Editing a minibinder against a bacterial methyltransferase type 11 domain-containing protein

The target protein, or possibly one domain of it: MSGGKHLEPPPWLYARMARGSLMRLIYRRFIHDLAESLPPGTRLLDVGAGPGYLLGYLGRVRPDLSLWGLDFSHDMIRRARQRAMAPQAAPRWLVADACLLPFPSGVFGQVVATFSFHIWPCPVAGLQELRRVLAPGGRAWVYELCREASCRDLKAFARETGLPYPLVYLGYQTVRRQHALPAAAFAHFLRQAAGSYTYETYETLRPVHHIFWRAELQRV

The starting minibinder, 65 residues long: MEVGGIKYELKDNEIDFKFDNGQKVTLIFESKKEAKEFLKRLESSKKFDKDTFLDQVDKFYDEKD

Folding the sequences together gives this model.
Amino acid sequence: MSGGKHLEPPPWLYARMARGSLMRLIYRRFIHDLAESLPPGTRLLDVGAGPGYLLGYLGRVRPDLSLWGLDFSHDMIRRARQRAMAPQAAPRWLVADACLLPFPSGVFGQVVATFSFHIWPCPVAGLQELRRVLAPGGRAWVYELCREASCRDLKAFARETGLPYPLVYLGYQTVRRQHALPAAAFAHFLRQAAGSYTYETYETLRPVHHIFWRAELQRV
Amino acid sequence: MEVGGIKYELKDNEIDFKFDNGQKVTLIFESKKEAKEFLKRLESSKKFDKDTFLDQVDKFYDEKD
Repeated sequence: MSGGKHLEPPPWLYARMARGSLMRLIYRRFIHDLAESLPPGTRLLDVGAGPGYLLGYLGRVRPDLSLWGLDFSHDMIRRARQRAMAPQAAPRWLVADACLLPFPSGVFGQVVATFSFHIWPCPVAGLQELRRVLAPGGRAWVYELCREASCRDLKAFARETGLPYPLVYLGYQTVRRQHALPAAAFAHFLRQAAGSYTYETYETLRPVHHIFWRAELQRV
Repeated sequence: MEVGGIKYELKDNEIDFKFDNGQKVTLIFESKKEAKEFLKRLESSKKFDKDTFLDQVDKFYDEKD
């Protein structure tokens, strides 16, 4: 029996049963925060957009935004394009490398990277590109899974999401080594990028507060 | 193949673009017809380059609405 790597993802039952619903629950807080804070008509880039959950939901609640989604995977972008959207709210989807973004400088008011930064091949170059494409006064939000979530954090996440704790624990342990990033590691990459970001903040998000973090970077 | 000084390759419903600074991007369309429509729009534009790429994609999607 081969031990499998990517052939044996998080428990098959978990992934198949609730993937869409779980991702919607996780992204609900991100959507709320973005929808409340973004000026009308803001141009937003999602780097590592995957199958488009974030932008799909954001476009429904803020159809005035100019949404751009980028992923290096053709498969992910094809899935993203297949999501049902009102035409004016449909994101623009691109296949491209996060470390060399195909945009001019200073064109985005908001950049987000959800659960993607930890797999970028050149994290320092990627942070420099995020800074380059941000307009003056623009900001970037980077969301990642905490690599060192405690059992207390996992139990809190289970309570807030209504998921059984054993399922949360098993799912987390399956993904943490390859799909989580300590906030300290991110801060280290940011210092190496030597950008003119004016500040960064980290916070645990509700309802998924306890096992994720968000960094907020602002371009001067 | 070249449009507005940008090298490209059309593969069915996908267009791979290469800019002079080494940047690469792929656009995926609903069909080959839609991809060709995009290319035709770019050929009629006098300002397509890496600095206006984002605006041209934006205009294409806006006009499809």

The binder's third strand pairs with the target's backbone at Val95, beside a target helix carrying Arg78 and Arg81. The binder's second helix covers the target's Trp68, Leu94 and Phe103, a hydrophobic patch edged by Arg43 and Arg92. All structures and binding effects here are computed rather than measured, and they may be mistaken.

Every edit is to the binder. Each variant is made from, and compared with, the template: the best design so far, beginning with the starting sequence.

What affinity change is expected from Glu14 to Asp with Leu54 to Phe? An increase. Asp14 keeps the salt bridge to target Arg78. On the second helix, Phe54 still rests against the target's Arg43, Trp68 and Phe103, but trades Phe108 for Pro104 and Val107. Elsewhere, binder Ile28 reaches target His74, and binder Phe53 leaves target Leu94. Neither edit can be credited alone, and both enter the template.

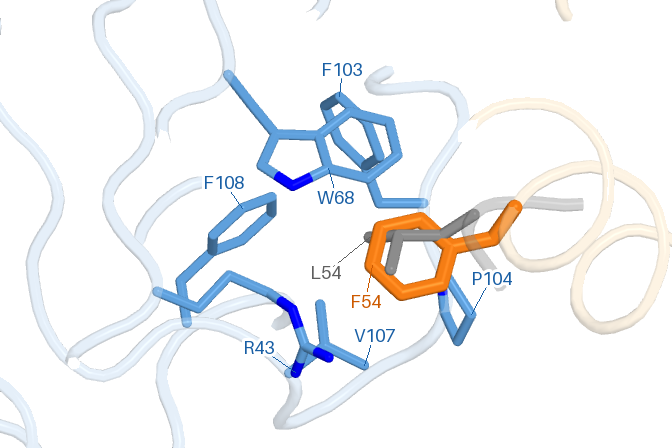
Leu54 to Phe beside target Arg43, Trp68 and Phe103, with the old side chain gray, the new one orange and target residues blue. Here and below, any dashes link polar atoms that lie close in one sampled model; some don't hold up in repeat predictions, and the text doesn't count them.

Is the variant with Phe29 to Trp, Asp51 to Val and Tyr61 to Trp predicted to bind more strongly than the template? No, more weakly. Position 29 still only grazes target Arg81, and position 51 still meets target Pro104. Trp61 stays against target Arg92 but lacks the tyrosine's hydrogen bond to Arg81, which may be part of the cost. The template stands.

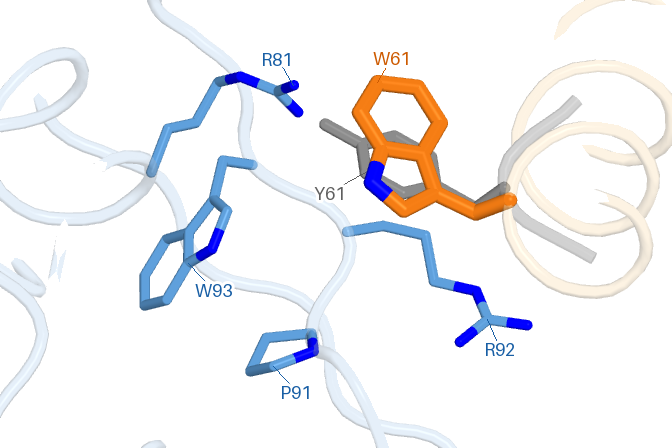
Tyr61 to Trp near target Arg81, Pro91, Arg92 and Trp93.

How does Ser31 to Thr alter the way the binder recognises the target? Predicted recognition is about the same. Neither side chain makes lasting contact from this loop. The salt bridge from binder Glu34 to target Arg81 disappears, apparently at little cost. The edit is not kept.

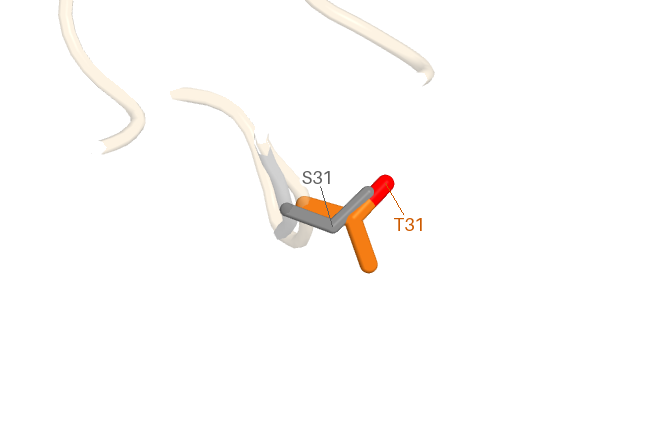
Ser31 to Thr, with no target residue close enough to draw.

What is the expected affinity change for Asp58 to Glu with Asp65 to Gln? None to speak of. On the second helix, Glu58 stays against target Trp68 and forms a salt bridge with Arg43 in place of Arg92, perhaps an even trade. At the binder's tail, Gln65 only brushes target Pro87, where the aspartate sits snugly. Neither edit goes forward.

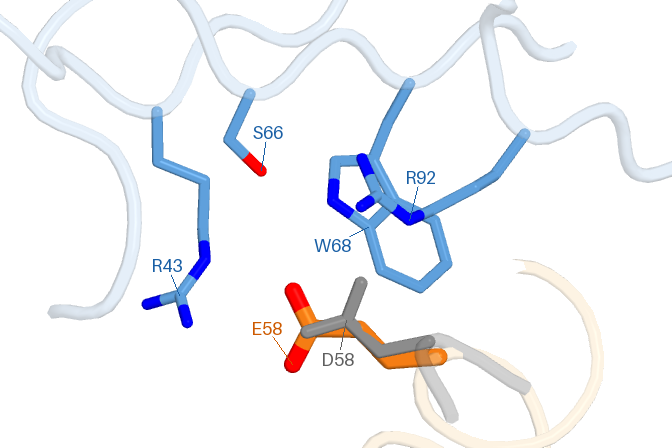
Asp58 to Glu among target Arg43, Ser66, Trp68 and Arg92.

Is the Phe54 to Val variant modelled as a stronger binder than the template? Yes, stronger. Valine keeps the target's Arg43, Trp68 and Phe103 and gives up Pro104 and Val107. Binder Ile28 exchanges its backbone hydrogen bond to target Arg81 for one to the backbone of target Trp93. Binder Gln23 gains a bond to the backbone of target Leu100, and binder Phe19 meets target Pro102. The smaller side chain may let the strands pair more fully. Val54 joins the template.

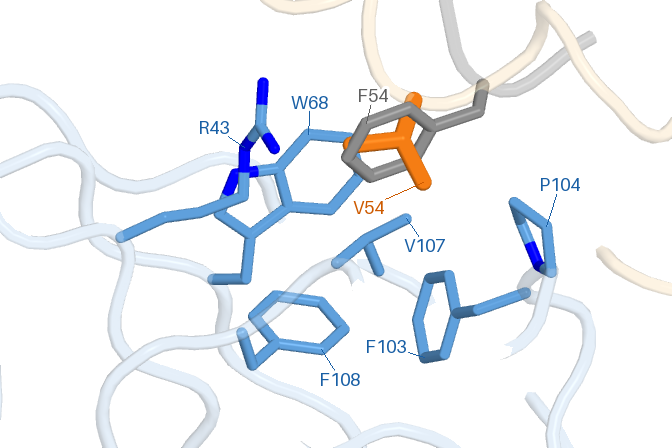
Phe54 to Val beside target Arg43, Trp68, Phe103, Pro104 and Val107.

How does Phe53 to Met affect recognition? It is predicted to worsen. In this template, Phe53 on the second helix touches target Leu94, and methionine adds Pro102 and Phe103. However, binder Gln23 loses its hydrogen bond to target Leu101, and binder Phe19 and Val25 lose target Pro102 and Ala96, respectively. The rigid ring may help hold its neighbours in place. The template keeps Phe53.

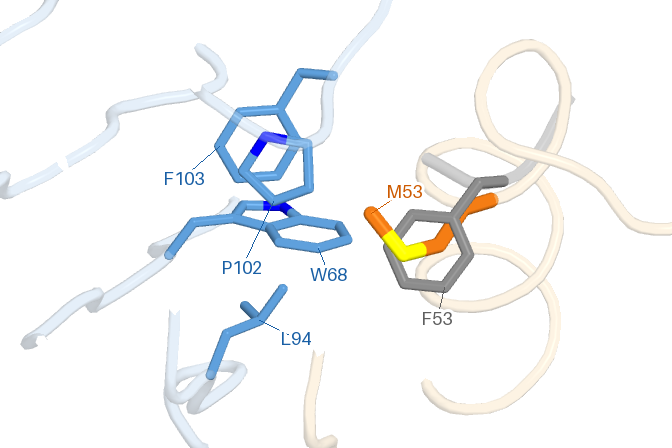
Phe53 to Met near target Trp68, Leu94, Pro102 and Phe103.

What should happen to affinity with Ile28 to Leu and Glu30 to Gln? An increase is predicted. On the third strand, Leu28 keeps its contacts with target Ile77, Arg81 and Trp93 and adds Arg78. In the following loop, Gln30 still lies against target Arg81 and now hydrogen-bonds to its backbone, as an amide readily can. Binder Asp14 moves its salt bridge from target Arg78 to Arg81. Together the edits seem to fit the target helix better, and both are kept.

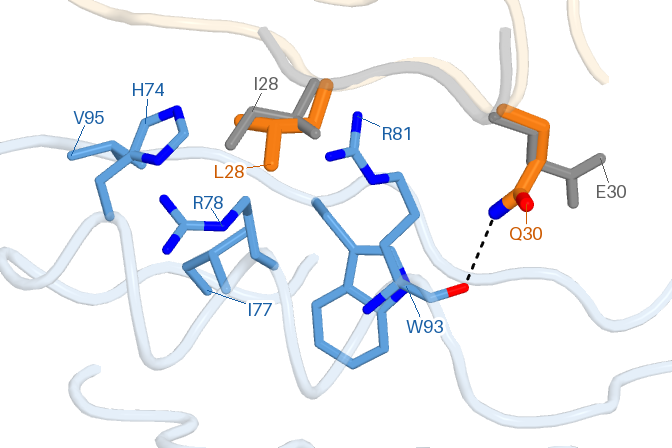
Ile28 to Leu and Glu30 to Gln by target His74, Ile77, Arg78, Arg81 and Trp93.

Do Lys24 to Val, Leu27 to Lys and Lys50 to Ile make a stronger binder than the template? No, the prediction is weaker binding. Val24 loses a faint contact with target Ala96. Ile50 meets target Pro102 and removes a positive charge near target Arg132, which looks helpful. But Lys27 brings a positive charge to the strand position over target Leu94, now also touching target Arg92, and the salt bridge from binder Asp62 to that arginine is lost. The new charge may outweigh any benefit. All three edits are dropped.

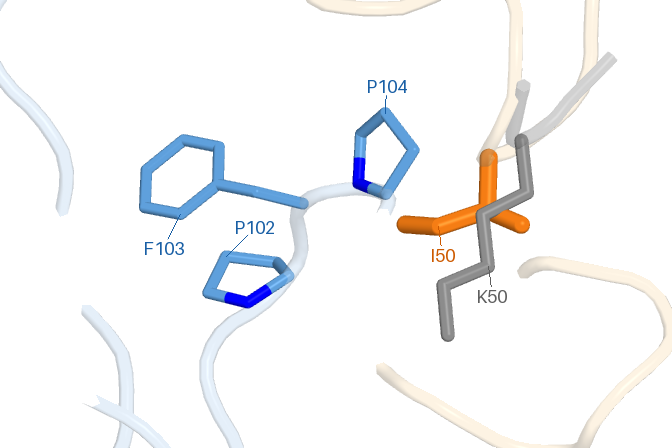
Lys50 to Ile near target Pro102, Phe103 and Pro104.

How do Asp14 to Glu, Val54 to Phe and Asp58 to Glu alter recognition? It is predicted to become far worse. Glu14 leaves target His74 and Arg81 for Arg78, and Phe54 spreads back onto target Pro104 and Val107. Glu58 keeps the salt bridge to target Arg43 but loses the one to Arg92, along with hydrogen bonds to Ser66 and Trp68. Binder Phe29 and Gln30 also lose their hydrogen bonds with target Arg81. Any of these changes could contribute, and the template stays.

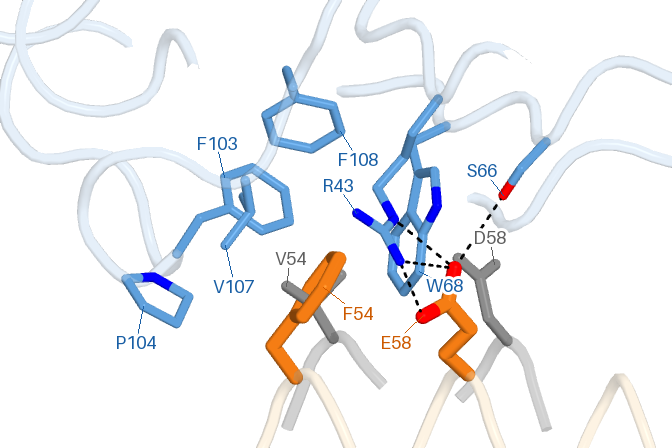
Val54 to Phe and Asp58 to Glu beside target Arg43, Ser66, Trp68 and Phe103.

What affinity change is expected from Gln23 to Met with Tyr61 to Leu? A large decrease. From the third strand, Gln23 hydrogen-bonds to the backbone of target Leu100 and Leu101. Methionine lies along the same loop but cannot replace those bonds, a plausible cause. Leu61 keeps contact with target Arg92, though binder Val57 loses it, so that edit may matter too. Neither is kept.

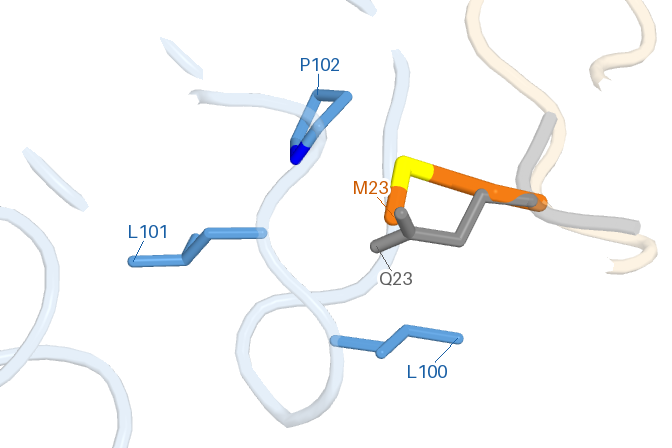
Gln23 to Met against target Leu100, Leu101 and Pro102.

Is the variant with Leu28 to Tyr and Phe53 to Leu expected to bind more strongly than the template? No, about equally. Tyr28 adds hydrogen bonds to target His74 and Arg78, and Leu53 reaches target Trp68 and Phe103 as well as Leu94. Meanwhile binder Asp14 loses its hold on target His74 and Arg81. Gains and losses may cancel, and the template is unchanged.

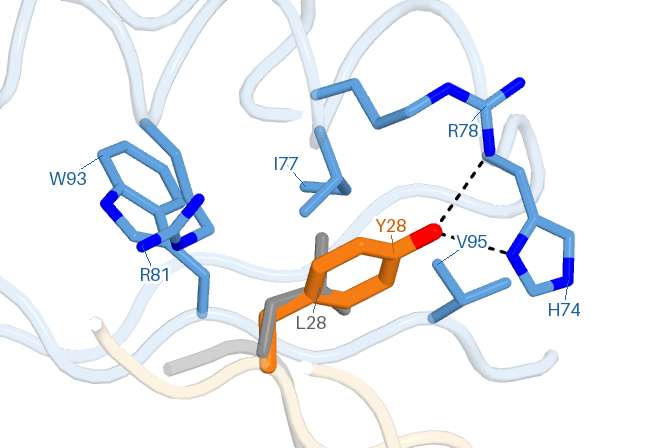
Leu28 to Tyr among target His74, Ile77, Arg78, Arg81 and Val95.

What do Asn13 to His, Leu27 to Ala and Phe53 to Asn do to recognition? The modelled recognition is much worse. Position 13 still only skims target Arg81. Leu27 and Phe53 both cover target Leu94, whereas the small Ala27 hardly reaches it and the polar Asn53 has no stable partner. The binder shifts on the target, and its Val25 loses Leu94 as well. Breaking up this hydrophobic cluster is the likely cause. The edits are discarded.

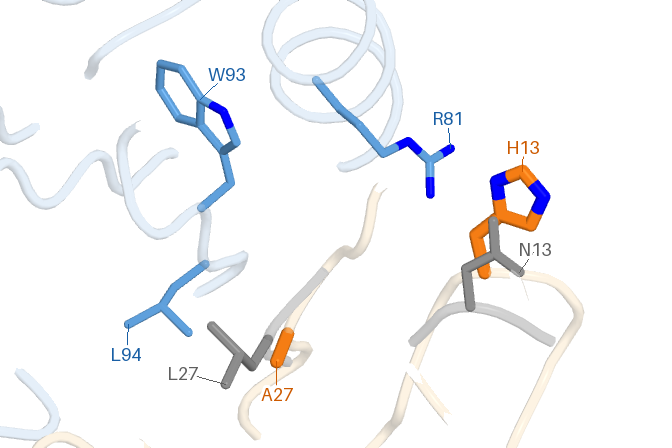
Leu27 to Ala and Asn13 to His near target Arg81, Trp93 and Leu94.

What is the expected affinity change for Asp14 to Glu with Ser44 to Lys? Essentially none. On the second strand, the longer acid again swaps target His74 and Arg81 for a salt bridge to Arg78, apparently an adequate substitute. Position 44, on the first helix, has no lasting target contact either way. The template remains as it is.

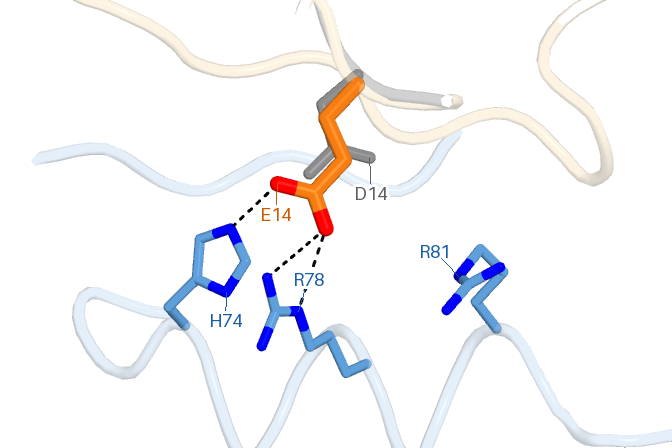
Asp14 to Glu beside target His74, Arg78 and Arg81.

Does Asp14 to Glu with Val54 to Phe give stronger predicted binding than the template? No, far weaker. Glu14 turns to target Arg78, and Phe54 adds target Pro104 and Val107, while binder Phe19 and Val25 lose target Pro102 and Ala96, respectively. Since Glu14 is tolerated in the previous variant, the bulky ring is the likelier cause, in line with the single Phe54 to Val edit. The first variant's gain therefore need not come from its phenylalanine. Neither edit is adopted.

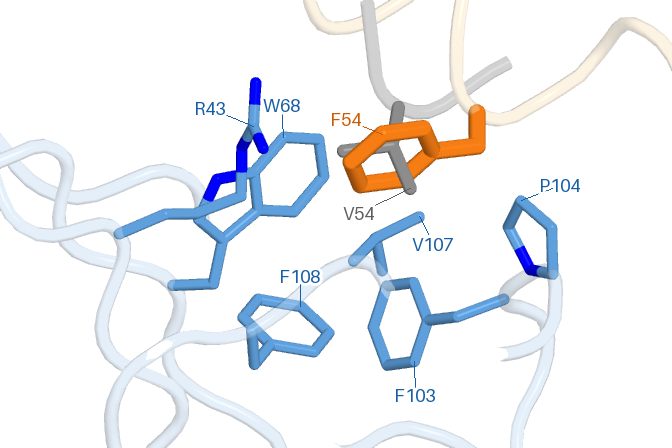
Val54 to Phe among target Arg43, Trp68, Phe103, Pro104 and Val107.

How do Asn13 to Ala, Phe29 to Leu and Asp65 to Gln change recognition? It is predicted to improve. All three lie in loops or the tail. Position 13 still grazes target Arg81, and position 29 keeps its backbone hydrogen bond to that arginine. Position 65 lets go of target Gln88, and binder Phe19 leaves target Pro102. These contacts do not explain the gain. All three edits pass into the template.

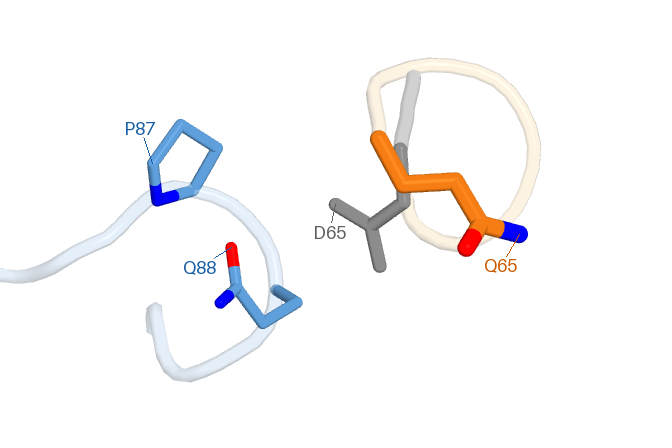
Asp65 to Gln near target Pro87 and Gln88.

What affinity change is expected from Leu28 to Ile, Leu29 to Phe and Val54 to Ile? A decrease. Ile28 loses the leucine's contacts with target His74 and Arg78, and binder Asp14 loses its bond to His74, though it gains a salt bridge to Arg78. Phe29 keeps the backbone bond to target Arg81, while Ile54 extends to target Pro104, Val107 and Phe108. Poorer coverage of the target helix or extra bulk at binder position 54 could be responsible, but no edit is isolated. None is kept.

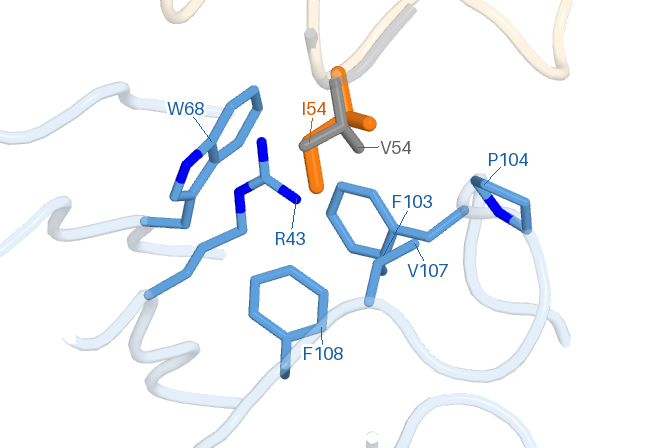
Val54 to Ile beside target Arg43, Trp68, Phe103, Val107 and Phe108.

The best design overall carries Asn13 to Ala, Glu14 to Asp, Ile28 to Leu, Phe29 to Leu, Glu30 to Gln, Leu54 to Val and Asp65 to Gln. It is predicted to bind far better than the start, and its interface is modelled with confidence.

Its sequence: MEVGGIKYELKDADIDFKFDNGQKVTLLLQSKKEAKEFLKRLESSKKFDKDTFVDQVDKFYDEKQ

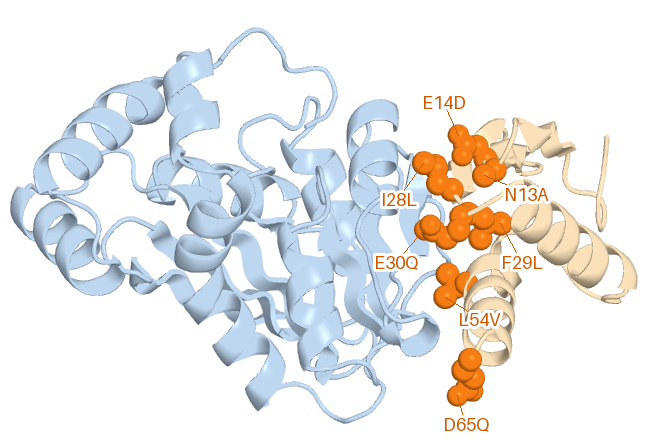
The whole final complex, with the target pale blue, the binder pale orange and the side chains that differ from the start as orange spheres.

The predictions favor a binder strand whose positions 26 and 28 pair with the backbone of target Val95 and Trp93. At one end, an amide at binder position 23 bonds to the backbone of target Leu100 and Leu101. At the other, binder Leu28 and Gln30, favored as a pair, fit the target helix around Arg81, while an acid at binder position 14 meets one of that helix's arginines. Between them, the binder's hydrophobic Val25, Leu27 and Phe53 cover target Leu94. On the second helix, the predictions favor a compact valine at 54 against target Trp68 and Phe103, with binder Asp55, Asp58 and Asp62 answering the charges of target Arg43 and Arg92.

They argue against replacing binder Val54 with phenylalanine or Phe53 with methionine. On the less direct evidence of combined edits, they also disfavor a tiny or positive side chain at binder position 27, a polar one at 53, and loss of the amide at 23. On this surface, a side chain that touches more of the target can still lower predicted affinity when its neighbours lose their contacts.